Client: My target is the SRCR domain of rat galectin-3-binding protein, and my binder is a nanobody. What chemical problem does the site pose?

Consultant: It is a patch of strands and loops that mixes polar, charged and hydrophobic groups. A binder has to cover the greasy parts while replacing the hydrogen bonds that the polar parts make with water. The structures and binding outcomes here are all predictions, with no measured affinities behind them.

Client: The target sequence is: MRLVNGASASEGRVEIFYRGRWGTVCDNLWNLLDAHVVCRALGYENATQALSRAAFGPGKGPIMLDEVECTGNESSLANCSSLGWMVSHCGHEKDAGVVCS

The starting nanobody is: EVQLVESGGGLVQAGGSLRLFCAASGFTFSSYIMAWLRQAPGKRREWVALINTEGSTRYADSVKDRFTISRDNAKNTVSLQMNSLKPEDTAIYFCARPGTPDDELWGQGTQVTVSS

A model of the two together, with the target as the first chain:
Amino acid sequence: MRLVNGASASEGRVEIFYRGRWGTVCDNLWNLLDAHVVCRALGYENATQALSRAAFGPGKGPIMLDEVECTGNESSLANCSSLGWMVSHCGHEKDAGVVCS
Amino acid sequence: EVQLVESGGGLVQAGGSLRLFCAASGFTFSSYIMAWLRQAPGKRREWVALINTEGSTRYADSVKDRFTISRDNAKNTVSLQMNSLKPEDTAIYFCARPGTPDDELWGQGTQVTVSS
């Protein structure tokens, strides 16, 4: 998992490596709890913002996760509820992002 | 109460300039990325510019080198300087504290009309 196209390492588009490819997360149901899981998995304390609509620009590759619903305590996004891997109708104009602190 | 209030819109001739202002209140402004978006008639809202808490900026390709976003954390304001305006820049411009649909903040918008 990585943050891409931010002004610093602590912010950016969320990208996930799965089955040999990098892909993105759709912003459906994206919220601050999901962002906390991302930021903590990357070694930050918490998130300050969960961003939608490709605020950090559109990515490429498959939409890896959609309708992510974390409780906020998961060790990674993979452990959160979602539609399942690579199940999405989204385009990259809906790529999710985070701002970590 | 949390608010974003835009101003500075208007009618301008192609090639002209405008400066938009956004006043923020009710939250810790300096801790958040701020943005300008716009919506032209019959089109969906698009990103124009973002500015992070340290002042670093991002722009849509269509406005790069013509528009400048800036912020003043002491006054809780975000500005958008728009130069070399084109008719395709005609839109309602929104100041935003970006988020998800559940927590994003929007102003009411300010109309910018660029005549040919």

I number each chain sequentially, without an antibody numbering scheme. Each edit goes into the parent sequence, meaning the best design so far. Does the p.Ser56Val variant bind more tightly or more loosely than the start?

Consultant: More loosely, by prediction. The binder's Ser56, in CDR2, only grazes target Ala7, and with valine there is no reliable model of the complex. Swapping a small polar side chain for a branched, greasy one may disturb the loop, but so faint a contact explains little.

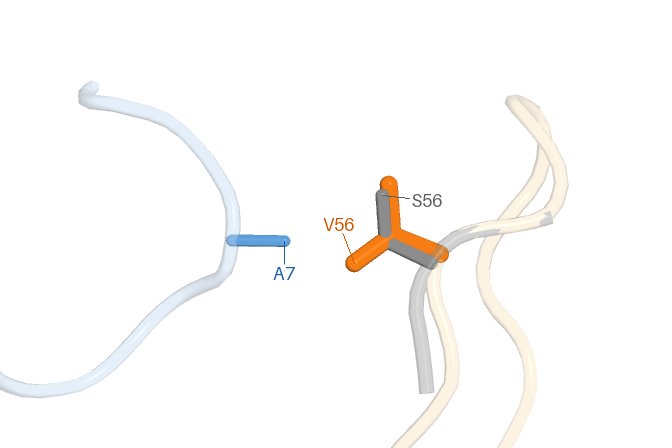
The p.Ser56Val edit near target Ala7, with the old side chain in gray, the new one in orange and the target's residues in blue. The close-ups each come from a single predicted structure, whose polar contacts are dashed; the discussion ignores those that don't recur across predictions.

Client: Summarise the binding consequence of p.Tyr32Thr.

Consultant: Reduced binding is predicted. Tyr32 in CDR1 rests against target Gln49, while the threonine variant has no dependable placement. Threonine keeps a hydroxyl but lacks the ring's reach and broad face, which probably provide that packing.

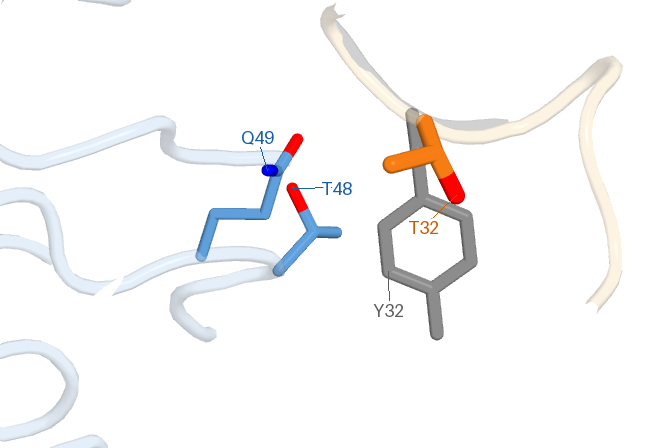
The p.Tyr32Thr edit beside target Thr48 and Gln49.

Client: What is the impact of p.Ile33Phe on binding strength?

Consultant: Predicted strength decreases. Ile33, also in CDR1, hydrogen-bonds through its backbone to target Gln49 and lies against target Val99. With phenylalanine, the binding arrangement becomes uncertain. The side chain is still hydrophobic, so I suspect the rigid ring is the wrong size or shape for this space.

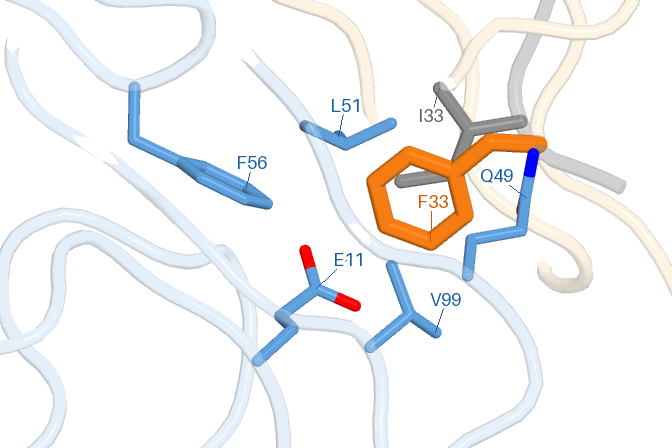
The p.Ile33Phe edit among target Glu11, Gln49, Leu51, Phe56 and Val99.

Client: Does p.Gly99Tyr leave binding intact?

Consultant: No, it is expected to impair binding severely. The binder's Gly99, in CDR3, uses its backbone to hydrogen-bond with target Ser52, including a main-chain pairing. No trustworthy pose emerges with tyrosine. Having no side chain, glycine can approach closely and adopt unusual backbone angles, and a bulky residue may prevent both.

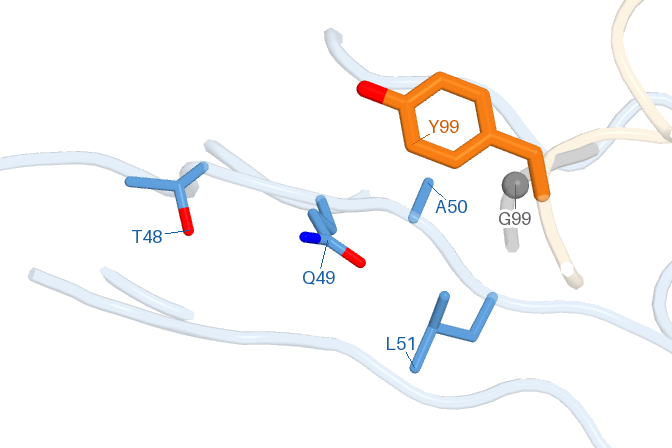
The p.Gly99Tyr edit near target Thr48, Gln49, Ala50 and Leu51.

Client: Is the p.Pro98Phe variant an upgrade or a downgrade?

Consultant: A large downgrade in predicted binding. Pro98 in CDR3 makes a backbone hydrogen bond to target Gln49 and nestles against target Leu51, whereas the variant cannot be placed with confidence. Proline's ring restrains the backbone and may hold this loop in its binding shape, which phenylalanine cannot do.

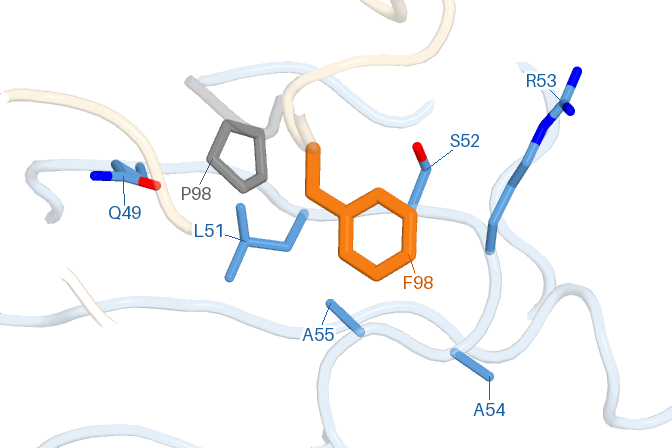
The p.Pro98Phe edit with target Gln49, Leu51 and the stretch from Ser52 to Ala55.

Client: Is p.Asp103Ser likely to strengthen binding?

Consultant: No, it is predicted to weaken it. Asp103 in CDR3 has no lasting contact with the target, yet serine leaves the pose in doubt. The contacts do not account for this, though the carboxylate might support the loop's own structure.

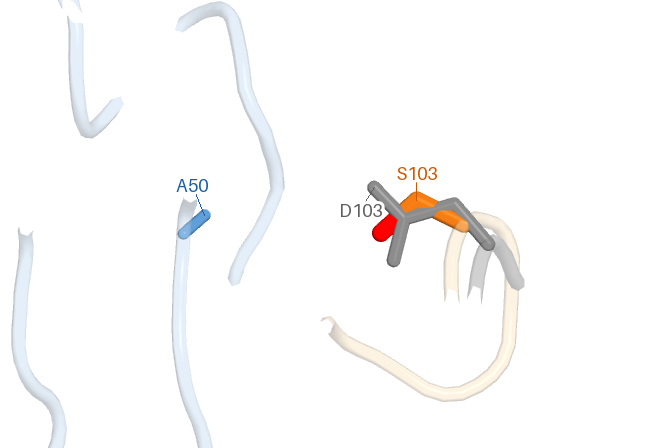
The p.Asp103Ser edit with target Ala50.

Client: Does p.Pro98Gly make binding tighter or looser than in the parent sequence?

Consultant: Much looser, as modelled. Glycine removes the ring that meets target Leu51 and frees the backbone that bonds to target Gln49, and no convincing complex results. Since the smallest residue also fares badly, excess bulk cannot be the whole problem at this position.

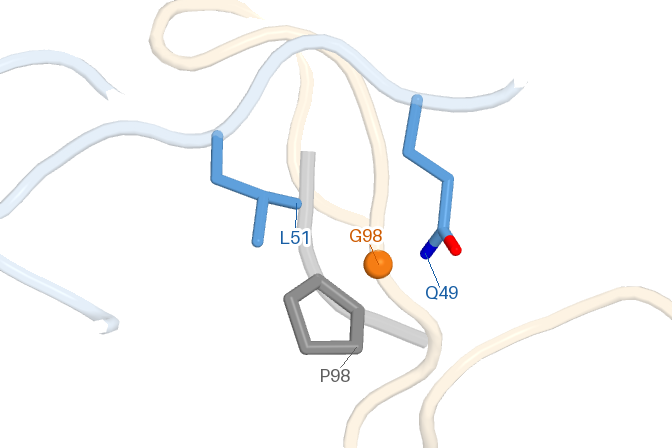
The p.Pro98Gly variant laid onto the earlier design's pose, beside target Gln49 and Leu51.

Client: Sum up what p.Pro98Val does to binding.

Consultant: Predicted binding is greatly reduced. Valine is close to proline in size and could in principle cover target Leu51, but there is no reliable pose to show that contact or the bond to target Gln49. Similar bulk apparently cannot replace a ring closed onto the backbone.

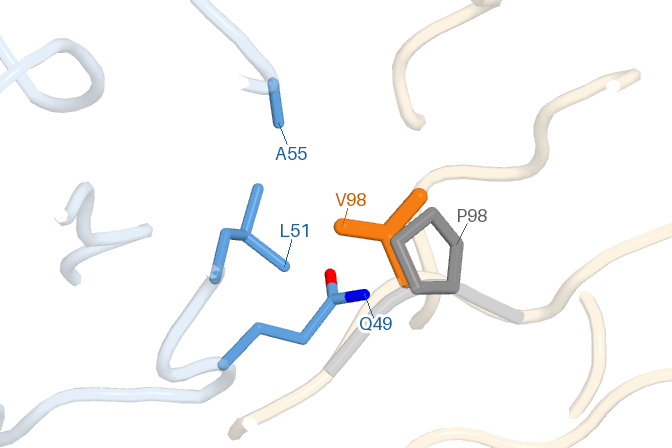
The p.Pro98Val variant laid onto the earlier design's pose, near target Gln49, Leu51 and Ala55.

Client: How does p.Pro98Leu affect binding strength?

Consultant: Computed strength falls sharply. Where proline engages target Gln49 and Leu51, leucine again leaves the complex unresolved. Tiny, branched, longer and aromatic replacements all fare alike, which suggests that proline's backbone geometry is what matters. The parent sequence is still the starting design.

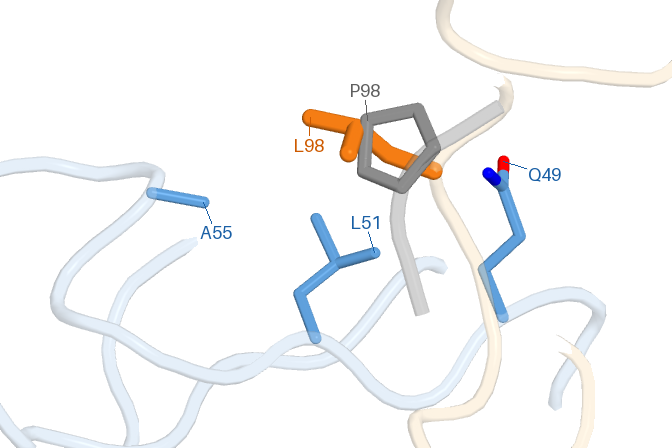
The p.Pro98Leu variant laid onto the earlier design's pose, near target Gln49, Leu51 and Ala55.

Client: Is binding preserved with p.Thr57Pro?

Consultant: Yes, and the predictions improve greatly. Thr57 in CDR2 has no persistent target contact, and proline merely brushes target Ala7, too little to explain the gain. It may instead stiffen CDR2 in a shape suited to binding. This variant becomes the parent sequence.

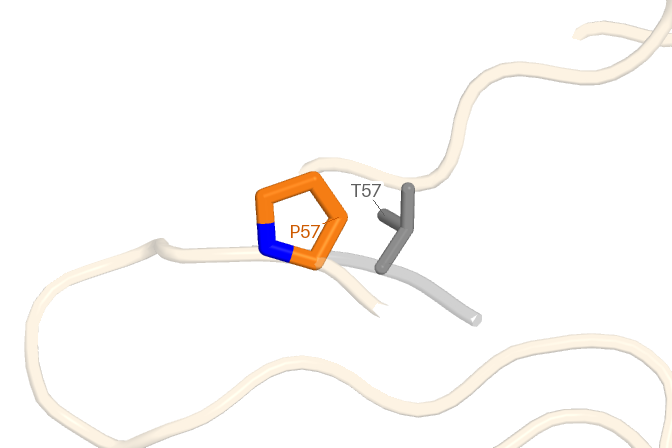
The p.Thr57Pro edit, with no target residue close enough to be drawn.

Client: Would p.Ile33Leu be an upgrade or a downgrade?

Consultant: A large predicted upgrade. Leucine keeps the backbone hydrogen bond to target Gln49 and the packing on target Val99, and adds contact with target Phe56. It is as big as isoleucine but branches farther from the backbone, which seems to let it span both hydrophobic residues without a ring's bulk. The parent sequence now carries Leu33 and Pro57.

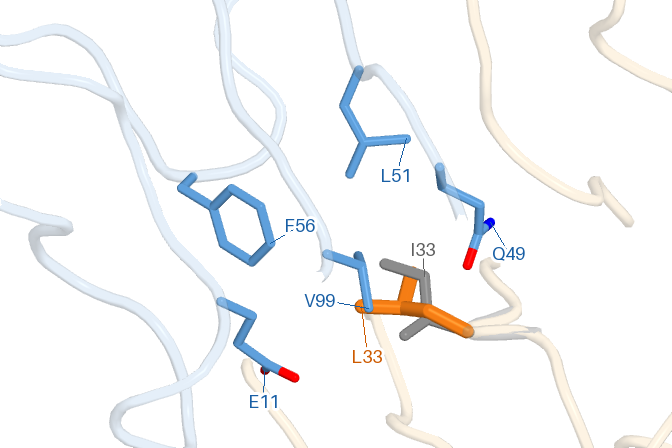
The p.Ile33Leu edit among target Glu11, Gln49, Leu51, Phe56 and Val99.

Client: Should I expect p.Gly99Leu to strengthen binding?

Consultant: No, the modelling has it much weaker. Leucine leans on target Gln49 but forfeits glycine's hydrogen bonding to target Ser52. The binder's Pro98 and Thr100 pick up packing on target Leu51 and Asn31 respectively, while its framework Trp47 loses touch with target Ala54. As with tyrosine, a bulky side chain appears to upset the close backbone fit, and the new packing does not compensate.

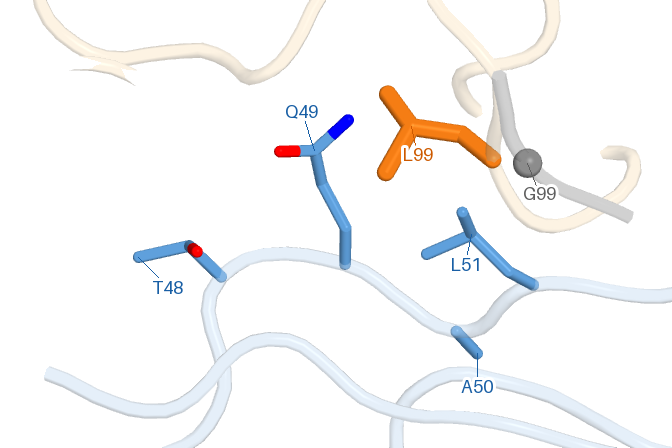
The p.Gly99Leu edit near target Thr48, Gln49, Ala50 and Leu51.

Client: Does the p.Thr100Arg variant hold the target more tightly or more loosely?

Consultant: Far more loosely, according to the prediction. Thr100 in CDR3 packs against target Trp30 and Ala50 and pairs its backbone with that of Ala50. Arginine hydrogen-bonds to the backbone of target Trp30 and lies along Trp30 and Asn31, and the binder's Pro98 gains contact with target Leu51. However, the Ala50 contacts disappear, as does the main-chain bond from the binder's Gly99 to target Ser52. The long side chain seems to win its contacts by pulling CDR3 out of alignment.

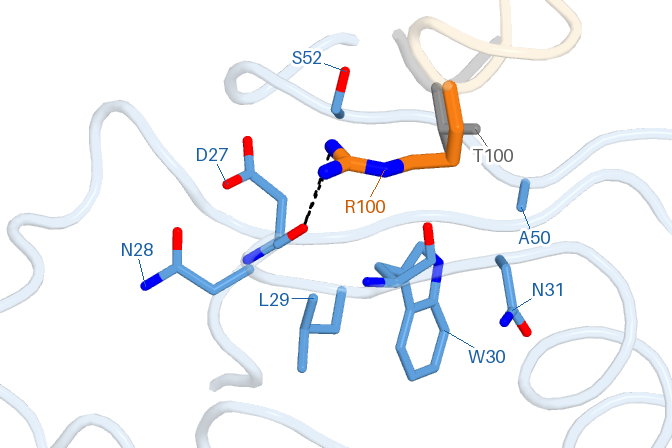
The p.Thr100Arg edit beside target Asp27 through Asn31, Ala50 and Ser52.

Client: Summarise the consequence of p.Leu33Tyr for binding.

Consultant: Strongly reduced binding is computed. Tyrosine still meets target Phe56 and Val99, and both touches and hydrogen-bonds to target Glu11, but leucine's backbone bond to target Gln49 is gone. The binder's Tyr32 also leaves Gln49. Its Trp47 moves a hydrogen bond from the backbone of target Arg53 to that of Ala55 and loses target Ala54, while its framework Arg44 gains packing and a salt bridge with target Glu93. Such widespread changes suggest that the ring shifts the whole nanobody, in keeping with the poor result for phenylalanine.

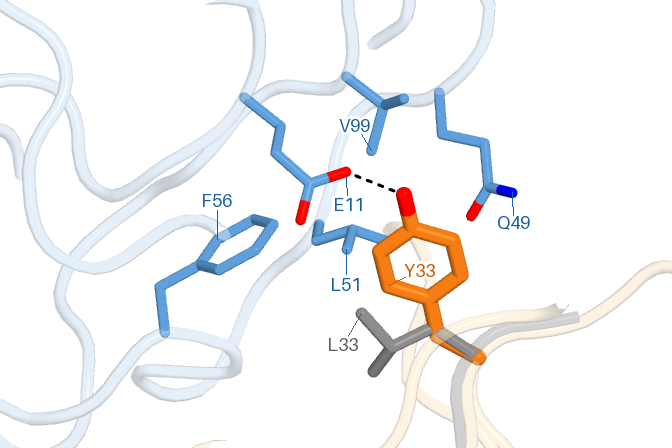
The p.Leu33Tyr edit, with the old binder laid onto the new pose, among target Glu11, Gln49, Leu51, Phe56 and Val99.

Client: Identify the impact of p.Asn52Gly.

Consultant: Predicted binding strength drops steeply. The binder's Asn52, in CDR2, rests on target Glu11 and hydrogen-bonds to it, whereas glycine hardly reaches it. The binder's Leu50 also loses its packing on target Phe56. An amide is a good partner for a carboxylate, and removing it probably loosens the neighbouring part of CDR2 as well.

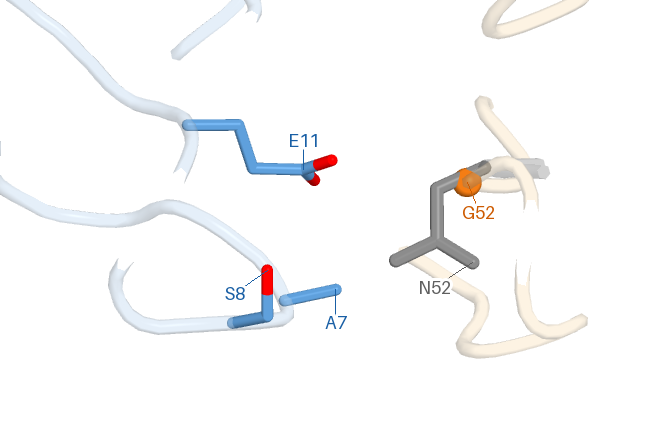
The p.Asn52Gly edit near target Ala7, Ser8 and Glu11.

Client: Does binding survive p.Arg58Val?

Consultant: Yes, and it is predicted to improve. Arg58 in CDR2 lies against target Asn5 and hydrogen-bonds to its backbone. Valine gives that up and settles against target Gly6 and Ala7. The binder's Gly99 also loses its bond to the side chain of target Ser52, though their main-chain pairing remains. A compact hydrophobic group plausibly suits these small loop residues better than a long, charged one that is costly to immobilise. Val58 joins the parent sequence.

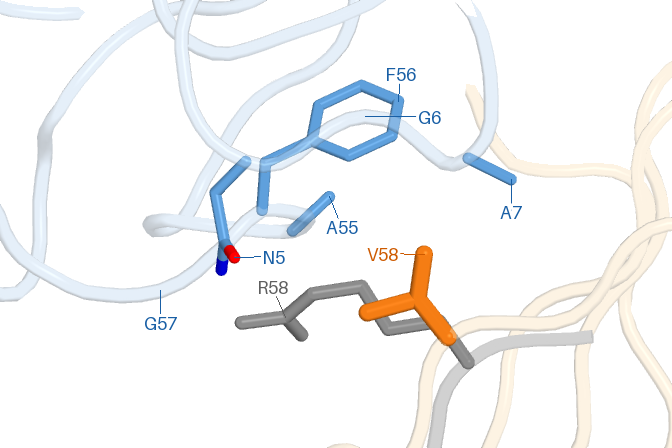
The p.Arg58Val edit near target Asn5, Gly6, Ala7, Ala55, Phe56 and Gly57.

Client: For binding, is p.Thr100Tyr a step up or down?

Consultant: Neither; it is predicted to be a sideways move. Tyrosine trades threonine's packing on target Trp30 and Ala50 for packing on target Asn31 and Leu32. The main-chain bond between the binder's Gly99 and target Ser52 is lost, as with arginine, but this time the backbone pairing with target Ala50 survives. That difference may be why tyrosine is tolerated. The parent sequence keeps Thr100.

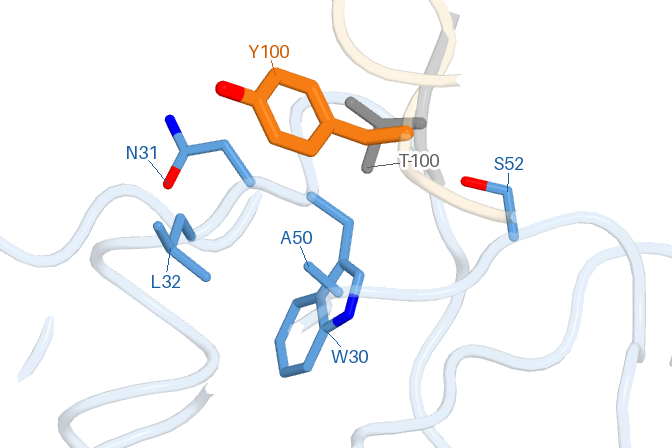
The p.Thr100Tyr edit beside target Trp30, Asn31, Leu32, Ala50 and Ser52.

Client: Which design comes out best overall?

Consultant: The one combining p.Ile33Leu, p.Thr57Pro and p.Arg58Val. Its interface is modelled with confidence, and it is predicted to bind far better than the start.

Its sequence is: EVQLVESGGGLVQAGGSLRLFCAASGFTFSSYLMAWLRQAPGKRREWVALINTEGSPVYADSVKDRFTISRDNAKNTVSLQMNSLKPEDTAIYFCARPGTPDDELWGQGTQVTVSS

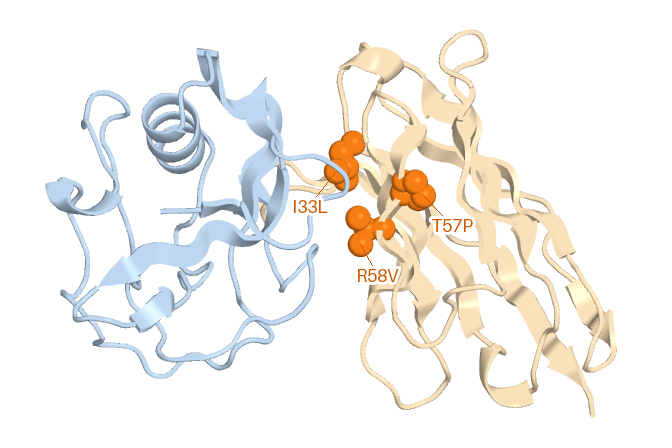
The whole final complex, with the target in pale blue, the binder in pale orange and the side chains that differ from the start as orange spheres.

Client: So what does this target want from a binder?

Consultant: The predictions favor a close backbone fit along target Gln49 through Ser52. On the binder, that means a restraining proline at 98, glycine at 99, and a residue at 100 that keeps the pairing with target Ala50, as threonine and tyrosine do. In CDR1, they favor Tyr32 against target Gln49 and an aliphatic Leu33 spanning target Phe56 and Val99.

In CDR2, they favor the amide of Asn52 for target Glu11, proline at 57, and a compact Val58 against target Gly6 and Ala7. The modelled interface also rests on binder residues that no edit tests: Leu50 on target Phe56, Trp47 along target Arg53 to Ala55, and Glu104 in a salt bridge with Arg53.

They count against aromatic rings at binder position 33, bulk at 99, arginine at 100, replacing Pro98, and stripping back Tyr32 or Asn52. Ser56 and Asp103 also seem worth keeping despite making little or no contact. Above all, they disfavor new side-chain contacts bought at the cost of the backbone bonds to target Gln49 and Ala50.